Editing a nanobody against a clostridial single-stranded DNA-binding protein

The target is a single-stranded DNA-binding protein from Clostridia. The site lies mostly on its strands, where hydrophobic side chains mix with basic ones, and extends into nearby loops. All structures and binding effects here are computed predictions, not measurements.

Target sequence: MNNVSLVGRLAGDPGLRYTEGGTALAGFVLAVDRPYTDENGEKEVEFIKIVAFGKVGEACAKYLSKGRRVGVGGSLRTARWQGEDGRSRQRVEVVARMVEFLDGKHRYEQNANEENEGSESNG

Starting nanobody, the binder: QVQLVESGGGLVQSGDSLRLSCTASGRIDNNYYLGWYRQAPGKRRELVADILGESGKNYADSVKGRFTISRDNTKDTVYLQMNSLKPEDTAVYYCNADHIVDYLSYWGKGTQVTVSS

Modelled complex:
Amino acid sequence: MNNVSLVGRLAGDPGLRYTEGGTALAGFVLAVDRPYTDENGEKEVEFIKIVAFGKVGEACAKYLSKGRRVGVGGSLRTARWQGEDGRSRQRVEVVARMVEFLDGKHRYEQNANEENEGSESNG
Amino acid sequence: QVQLVESGGGLVQSGDSLRLSCTASGRIDNNYYLGWYRQAPGKRRELVADILGESGKNYADSVKGRFTISRDNTKDTVYLQMNSLKPEDTAVYYCNADHIVDYLSYWGKGTQVTVSS
Repeated sequence: MNNVSLVGRLAGDPGLRYTEGGTALAGFVLAVDRPYTDENGEKEVEFIKIVAFGKVGEACAKYLSKGRRVGVGGSLRTARWQGEDGRSRQRVEVVARMVEFLDGKHRYEQNANEENEGSESNG
Repeated sequence: QVQLVESGGGLVQSGDSLRLSCTASGRIDNNYYLGWYRQAPGKRRELVADILGESGKNYADSVKGRFTISRDNTKDTVYLQMNSLKPEDTAVYYCNADHIVDYLSYWGKGTQVTVSS
């Protein structure tokens, strides 16, 4: 089982590009607070790379910006590539299946299953 | 688009400290991995440290406990504090910025660090 659930705020505006096959790829860094992190009262913050493909990615790039609060459901993935030093490099990222906008002003369904919505969700 | 300029290198004695700085000419936000690499003569360039966001820090084993990476986004600058320097740390140190999505990778021209025994 590979399942990750995160709540946090965007540390910067999302980036957007398209893969060679034309699929949207959005990315952002999520700042996730750790409650009660040490005896000094200091919060530790985890900075986690999030990638989102397709419609989820397009929605993230269109509607999100630095500081926005989201819930992310997805999977851990190791992204691998060869560095300029000739060595294999790898970084861990979360591939989002779902991103829920958690701003108090309004919410959007990102992996919308329209059959399951019984009401309008406009802010 | 982003140009990176390192500074703070030099010749020091074993056991000394140096602080490297790398300043970007363009905006560097939290969507970049920022890092320091080094290359000794005849060797491949190797990762020394990188940082994602403001605190997602990662270090090579050879420098862990001695070096500290940090960033100041208000100055578009990343730092490498190098303590307890050893002759083995002698290398050209390069600043790097990798965007998390755009496959854009930027490199500085490097700054020489020489640690004499």

Numbering is sequential along each chain. Every edit is made in the binder, and each round is compared with the parent, the best design so far.

Round 1. Does a variant with N to L at position 30 (CDR1) and S to D at position 55 (CDR2) outperform the parent? Result: No, it is predicted to underperform badly. In the parent, these residues hydrogen-bond to the target backbone at A11 and V45 respectively. The variant has no reliable pose, and the two effects cannot be separated.

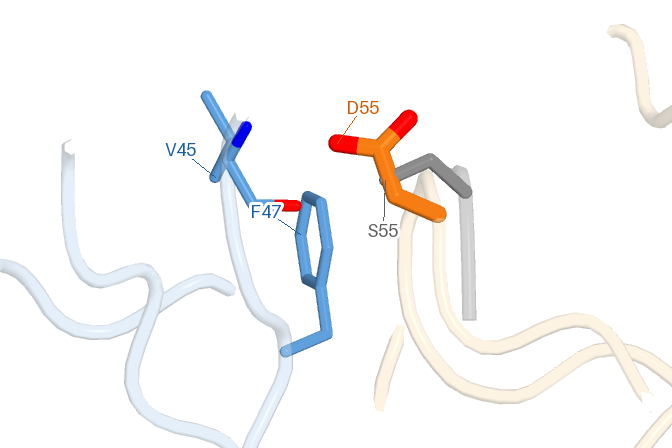
S to D at position 55 near target V45 and F47, with the variant laid onto the earlier pose (old side chain gray, new orange, target blue). The close-ups each come from a single predicted structure, whose polar contacts are dashed; the description keeps to bonds found in a majority of the models.

Round 2. Do N to S at position 31 (CDR1) and V to E at position 101 (CDR3) leave binding intact? Result: No, they severely impair predicted binding. Binder N31 hydrogen-bonds to the backbone of target D13, while V101 rests against target G15, R17 and G27. Serine may be too short, or glutamate too polar, but no dependable pose emerges to tell.

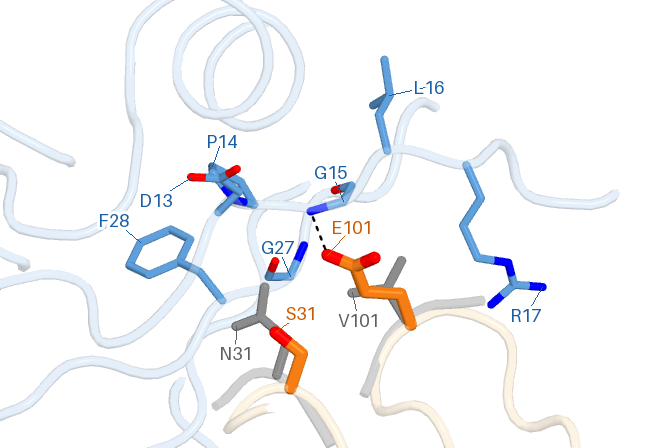
V to E at position 101 and N to S at position 31, with target D13, G15, R17 and G27.

Round 3. What consequence do E to L at position 54 (CDR2) and I to D at position 100 (CDR3) have? Result: Predicted binding becomes weaker. The parent's E54 lies against target F47, and its I100 against target G27, F28, V29 and K49. The variant's placement is uncertain. Burying a charge at 100 could be costly, though that edit is not tested alone.

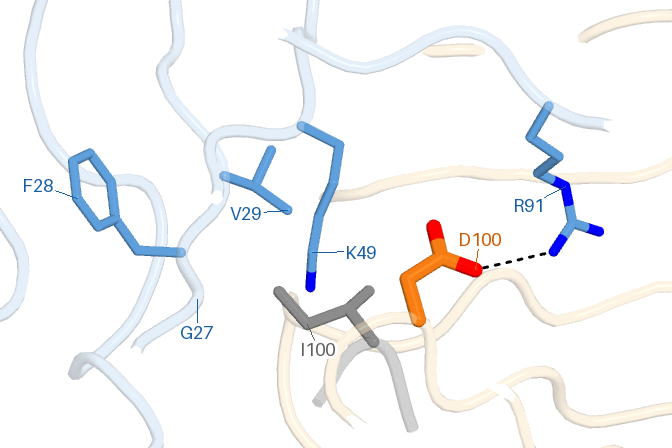
I to D at position 100, with target G27, F28, V29, K49 and R91.

Round 4. How does E to T at position 54 affect recognition of the target? Result: Predicted recognition improves, and this variant becomes the parent. Threonine only grazes target V45 and F47, whereas glutamate packs against F47. Elsewhere, binder N31 gains a hydrogen bond to the backbone of target V29, and binder E46 approaches the like-charged target D85. Removing a charge beside an aromatic ring may help the binder settle.

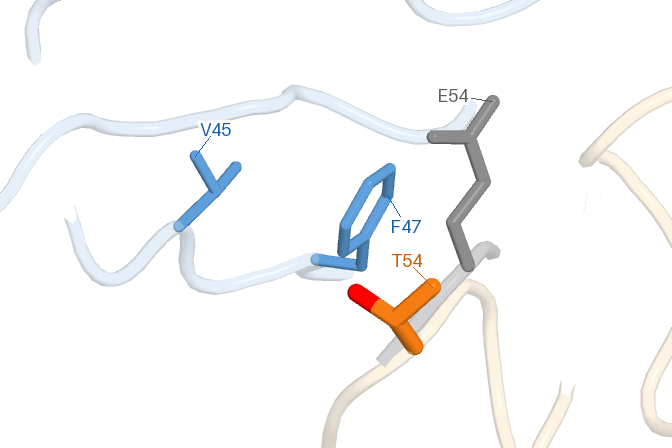
E to T at position 54, with target V45 and F47.

Round 5. Does G to F at position 53 (CDR2) outperform the parent? Result: No, it underperforms by a wide predicted margin. The new ring packs against target F47, which glycine hardly reaches. However, binder N31 loses its bond to target V29, and binder Y103 its packing on target R17. The added bulk may shift the rest of the interface.

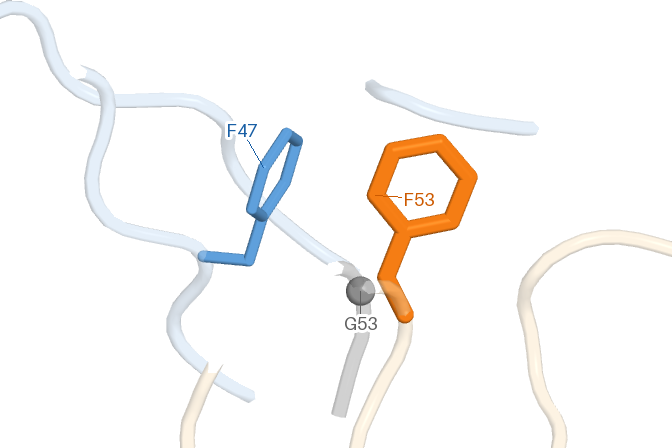
G to F at position 53, with target F47.

Round 6. Does Y to P at position 103 (CDR3) leave binding intact? Result: Yes, predicted binding is essentially untouched, and the parent stays. Tyrosine lies against target R17 and hydrogen-bonds to it, while proline makes no lasting contact. That interaction therefore seems dispensable.

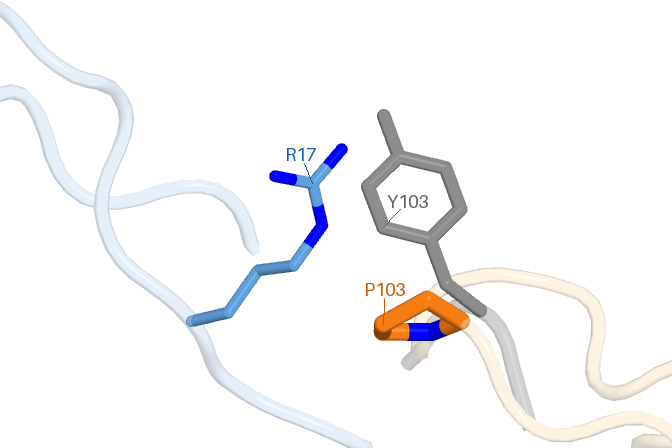
Y to P at position 103, with target R17.

Round 7. What follows from G to D at position 53 with I to K at position 100? Result: Predicted binding becomes much weaker. The parent's I100 nestles against target F28, V29 and K49, and its G53 brushes target F47. Lysine beside target K49 could be repelled, but with two edits and no trustworthy pose, the cause remains open.

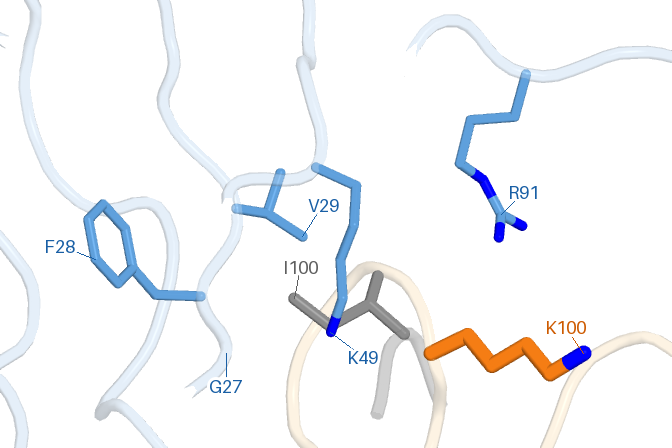
I to K at position 100, with target F28, V29, K49 and R91.

Round 8. Could you explain the effect of Y to K at position 33 (CDR1) on recognition? Result: Predicted recognition suffers greatly. Tyrosine packs against target R91, and aromatic rings are good partners for arginine. Lysine probably trades that pairing for charge repulsion, though the variant cannot be placed with confidence.

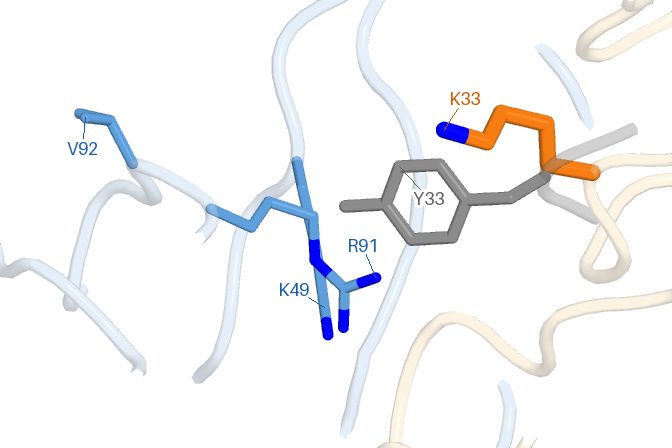
Y to K at position 33, with target K49, R91 and V92.

Round 9. Does G to S at position 53 with D to Y at position 98 (CDR3) outperform the parent? Result: No, it is predicted to fall far short, and no convincing pose is found. Tyrosine cannot replace the salt bridge from binder D98 to target R91. That loss is a plausible cause, as is giving up the glycine near target F47.

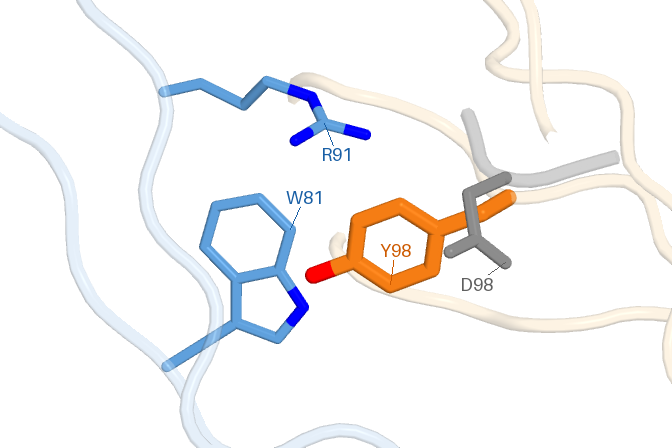
D to Y at position 98, with target W81 and R91.

Round 10. Does D to F at position 50 (CDR2) leave binding intact? Result: No, it impairs predicted binding. Aspartate forms a salt bridge with target R91, whereas phenylalanine meets target A11 and F47 in a different pose. The charge pair may help orient the nanobody.

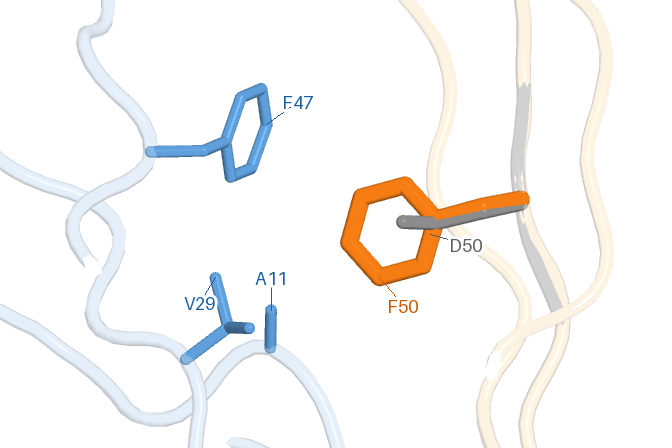
D to F at position 50, with target A11, V29 and F47 and the old binder laid onto the new pose.

Round 11. What consequence does S to E at position 55 have? Result: Predicted binding becomes far weaker. Serine hydrogen-bonds to the backbone of target F47. The variant has no reliable pose, and a longer, charged side chain probably fits poorly so close to the strand.

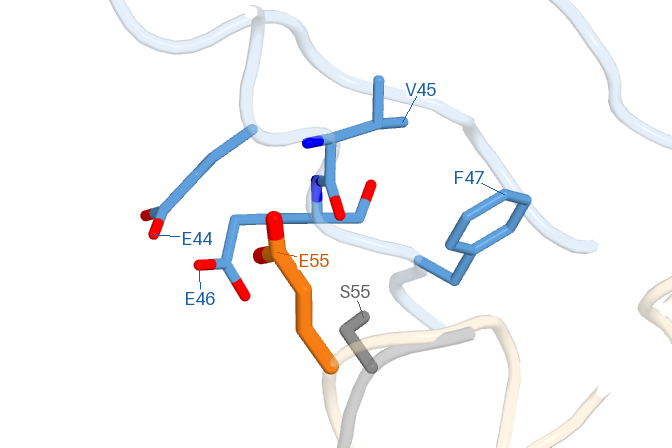
S to E at position 55 near target E44 through F47, with the variant laid onto the earlier pose.

Round 12. How does T to I at position 54 affect recognition? Result: Predicted recognition suffers. Threonine's light touch on target V45 and F47 gives way to no consistent contact, and binder S55 loses its bond to the F47 backbone. A larger, nonpolar residue may unsettle this loop.

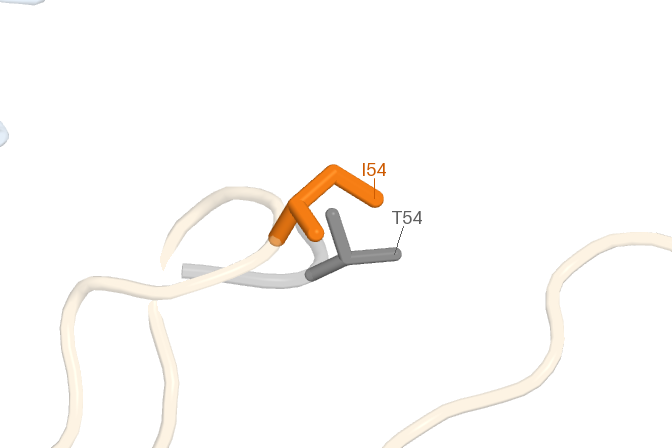
T to I at position 54, with the old binder laid onto the new pose and no target residue close enough to draw.

Round 13. Does N to F at position 30 with D to E at position 98 outperform the parent? Result: Yes, it is predicted to outperform, and both edits are carried forward. Phenylalanine keeps asparagine's contact with target A11 and also reaches target F47. Glutamate preserves the salt bridge to target R91. Extra hydrophobic packing or a longer acidic reach could each contribute.

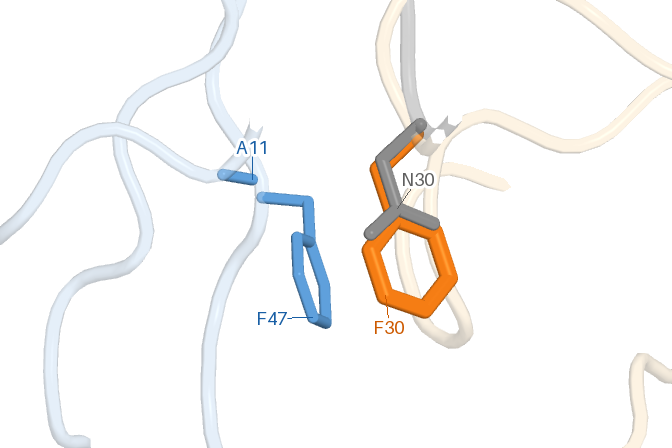
N to F at position 30, with target A11 and F47.

Round 14. Does S to A at position 55 leave binding intact? Result: No, it impairs predicted binding. Serine here hydrogen-bonds to the target backbone at V45 and F47, while alanine holds no steady contact. Since the edit removes only a hydroxyl, that group appears to matter.

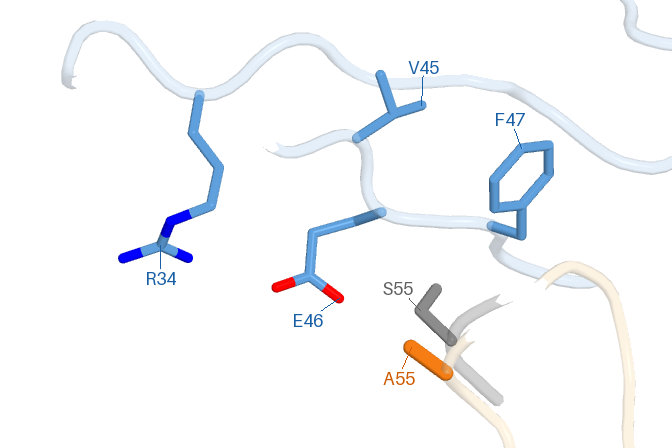
S to A at position 55, with target R34, V45, E46 and F47.

Round 15. What consequence does D to R at position 102 (CDR3) have? Result: Predicted binding becomes stronger, making this the parent. Aspartate scarcely meets target R17, whereas arginine packs against target G15. The longer side chain may cover that surface better, although binder K75 also ends up near the like-charged target K66.

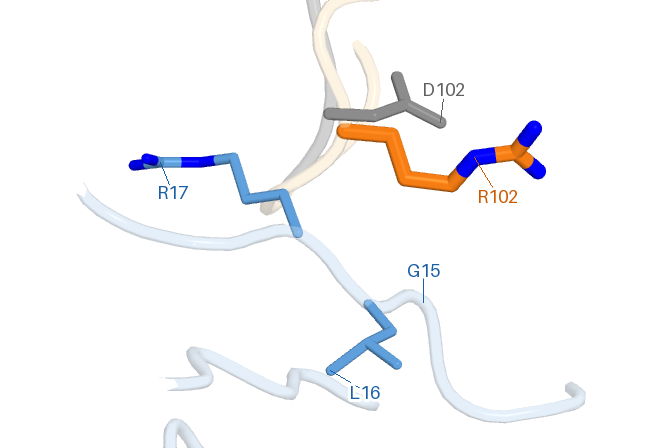
D to R at position 102, with target G15, L16 and R17.

Round 16. Could you explain the effect of Y to W at position 103? Result: Predicted recognition looks essentially the same, so tyrosine is retained. Tryptophan still lies against target R17 but lacks the hydrogen bond. As with proline, the position seems tolerant.

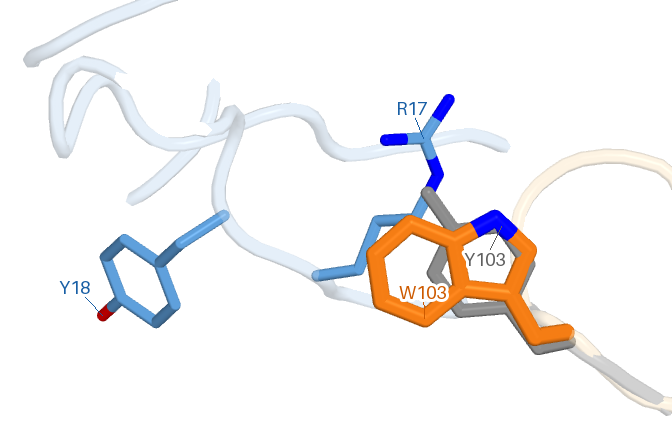
Y to W at position 103, with target R17 and Y18.

Round 17. Does G to Y at position 53 with N to D at position 58 (CDR2) outperform the parent? Result: No, it is predicted to underperform. Both residues go from marginal to definite contacts, tyrosine packing on target F47 and aspartate forming a salt bridge with target R89. Yet binder S55 loses its bond to target F47, and binder N31 leaves target G12. Round 5 suggests bulk at 53 as a cause, without settling it.

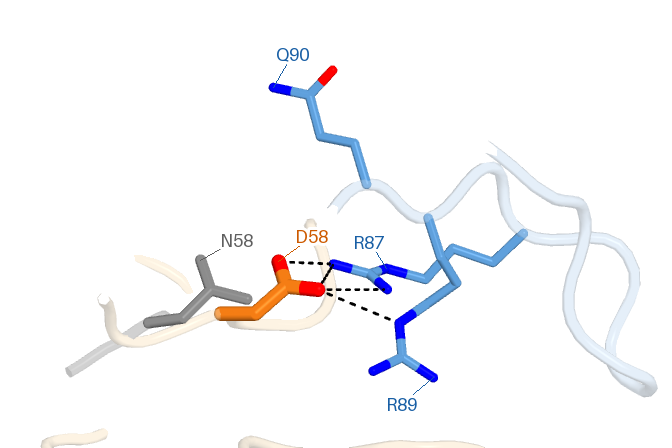
N to D at position 58, with target R87, R89 and Q90.

Round 18. Does L to E at position 52 (CDR2) leave binding intact? Result: No, it sharply impairs predicted binding. Leucine packs against target V29 and K49, while glutamate instead forms a salt bridge with target R91. Binder N31 and S55 lose contacts too. New charge pairs, including binder R27 with target D13, apparently cannot make up for the lost fit.

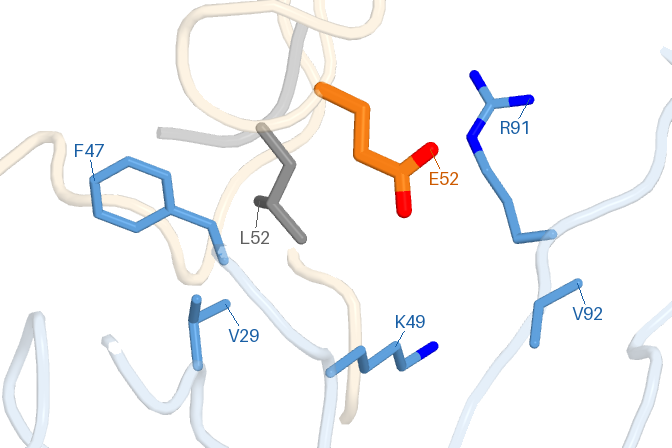
L to E at position 52, with target V29, F47, K49 and R91.

Round 19. What follows from E to D at position 98 with I to L at position 100? Result: Predicted binding becomes much weaker. Aspartate falls short of a salt bridge with target R91. Leucine keeps isoleucine's other contacts but misses target V29. Either loss could matter, though aspartate does form that bridge in earlier parents.

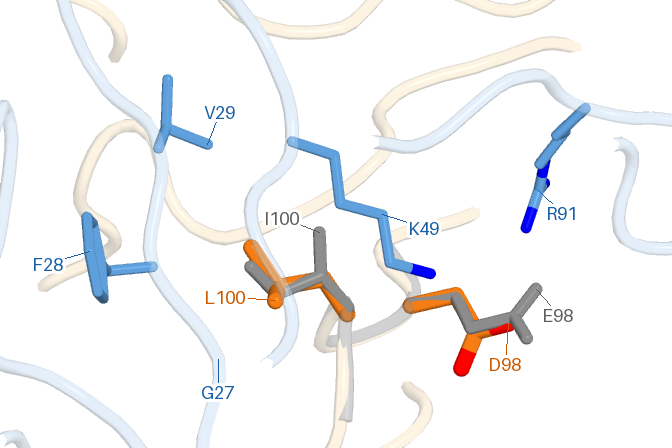
I to L at position 100 and E to D at position 98, with target F28, V29, K49 and R91.

The best design overall comes from round 15 and carries N to F at position 30, E to T at position 54, D to E at position 98 and D to R at position 102. It is predicted to bind far better than the start, with a confidently modelled interface.

Final sequence: QVQLVESGGGLVQSGDSLRLSCTASGRIDFNYYLGWYRQAPGKRRELVADILGTSGKNYADSVKGRFTISRDNTKDTVYLQMNSLKPEDTAVYYCNAEHIVRYLSYWGKGTQVTVSS

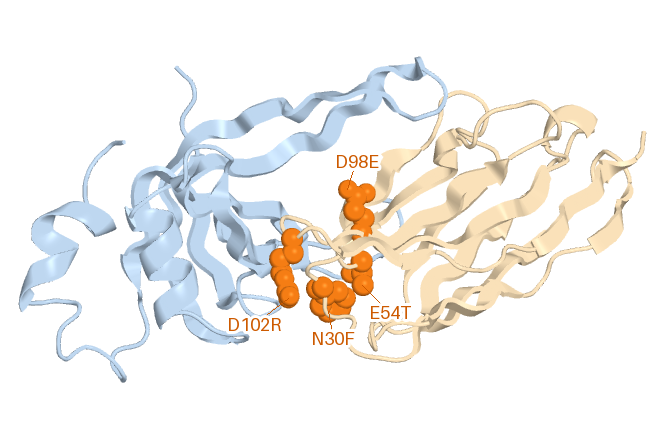
The final complex, with the target pale blue, the binder pale orange and side chains that differ from the start as orange spheres.

What does this target want from a binder? The predictions favor hydrophobic cover for target V29 and F47, supplied by binder L52, I100 and F30, with V101 and R102 lying over target G15. Around target R91 they favor an aromatic ring at binder position 33 and acids at 50 and 98. Hydrogen bonds to the target backbone come from the side chains of binder N31 and S55 and the backbones of I100 and V101. CDR2 fares best with glycine at 53, threonine at 54 and serine at 55, while position 103 is forgiving. The support for 30, 31, 98, 100 and 101 is less direct, since they change only in paired edits.

The predictions argue against bulk at binder position 53, positive charge at 33, glutamate at 52 or 55, and any new contact that displaces the existing packing and backbone hydrogen bonds.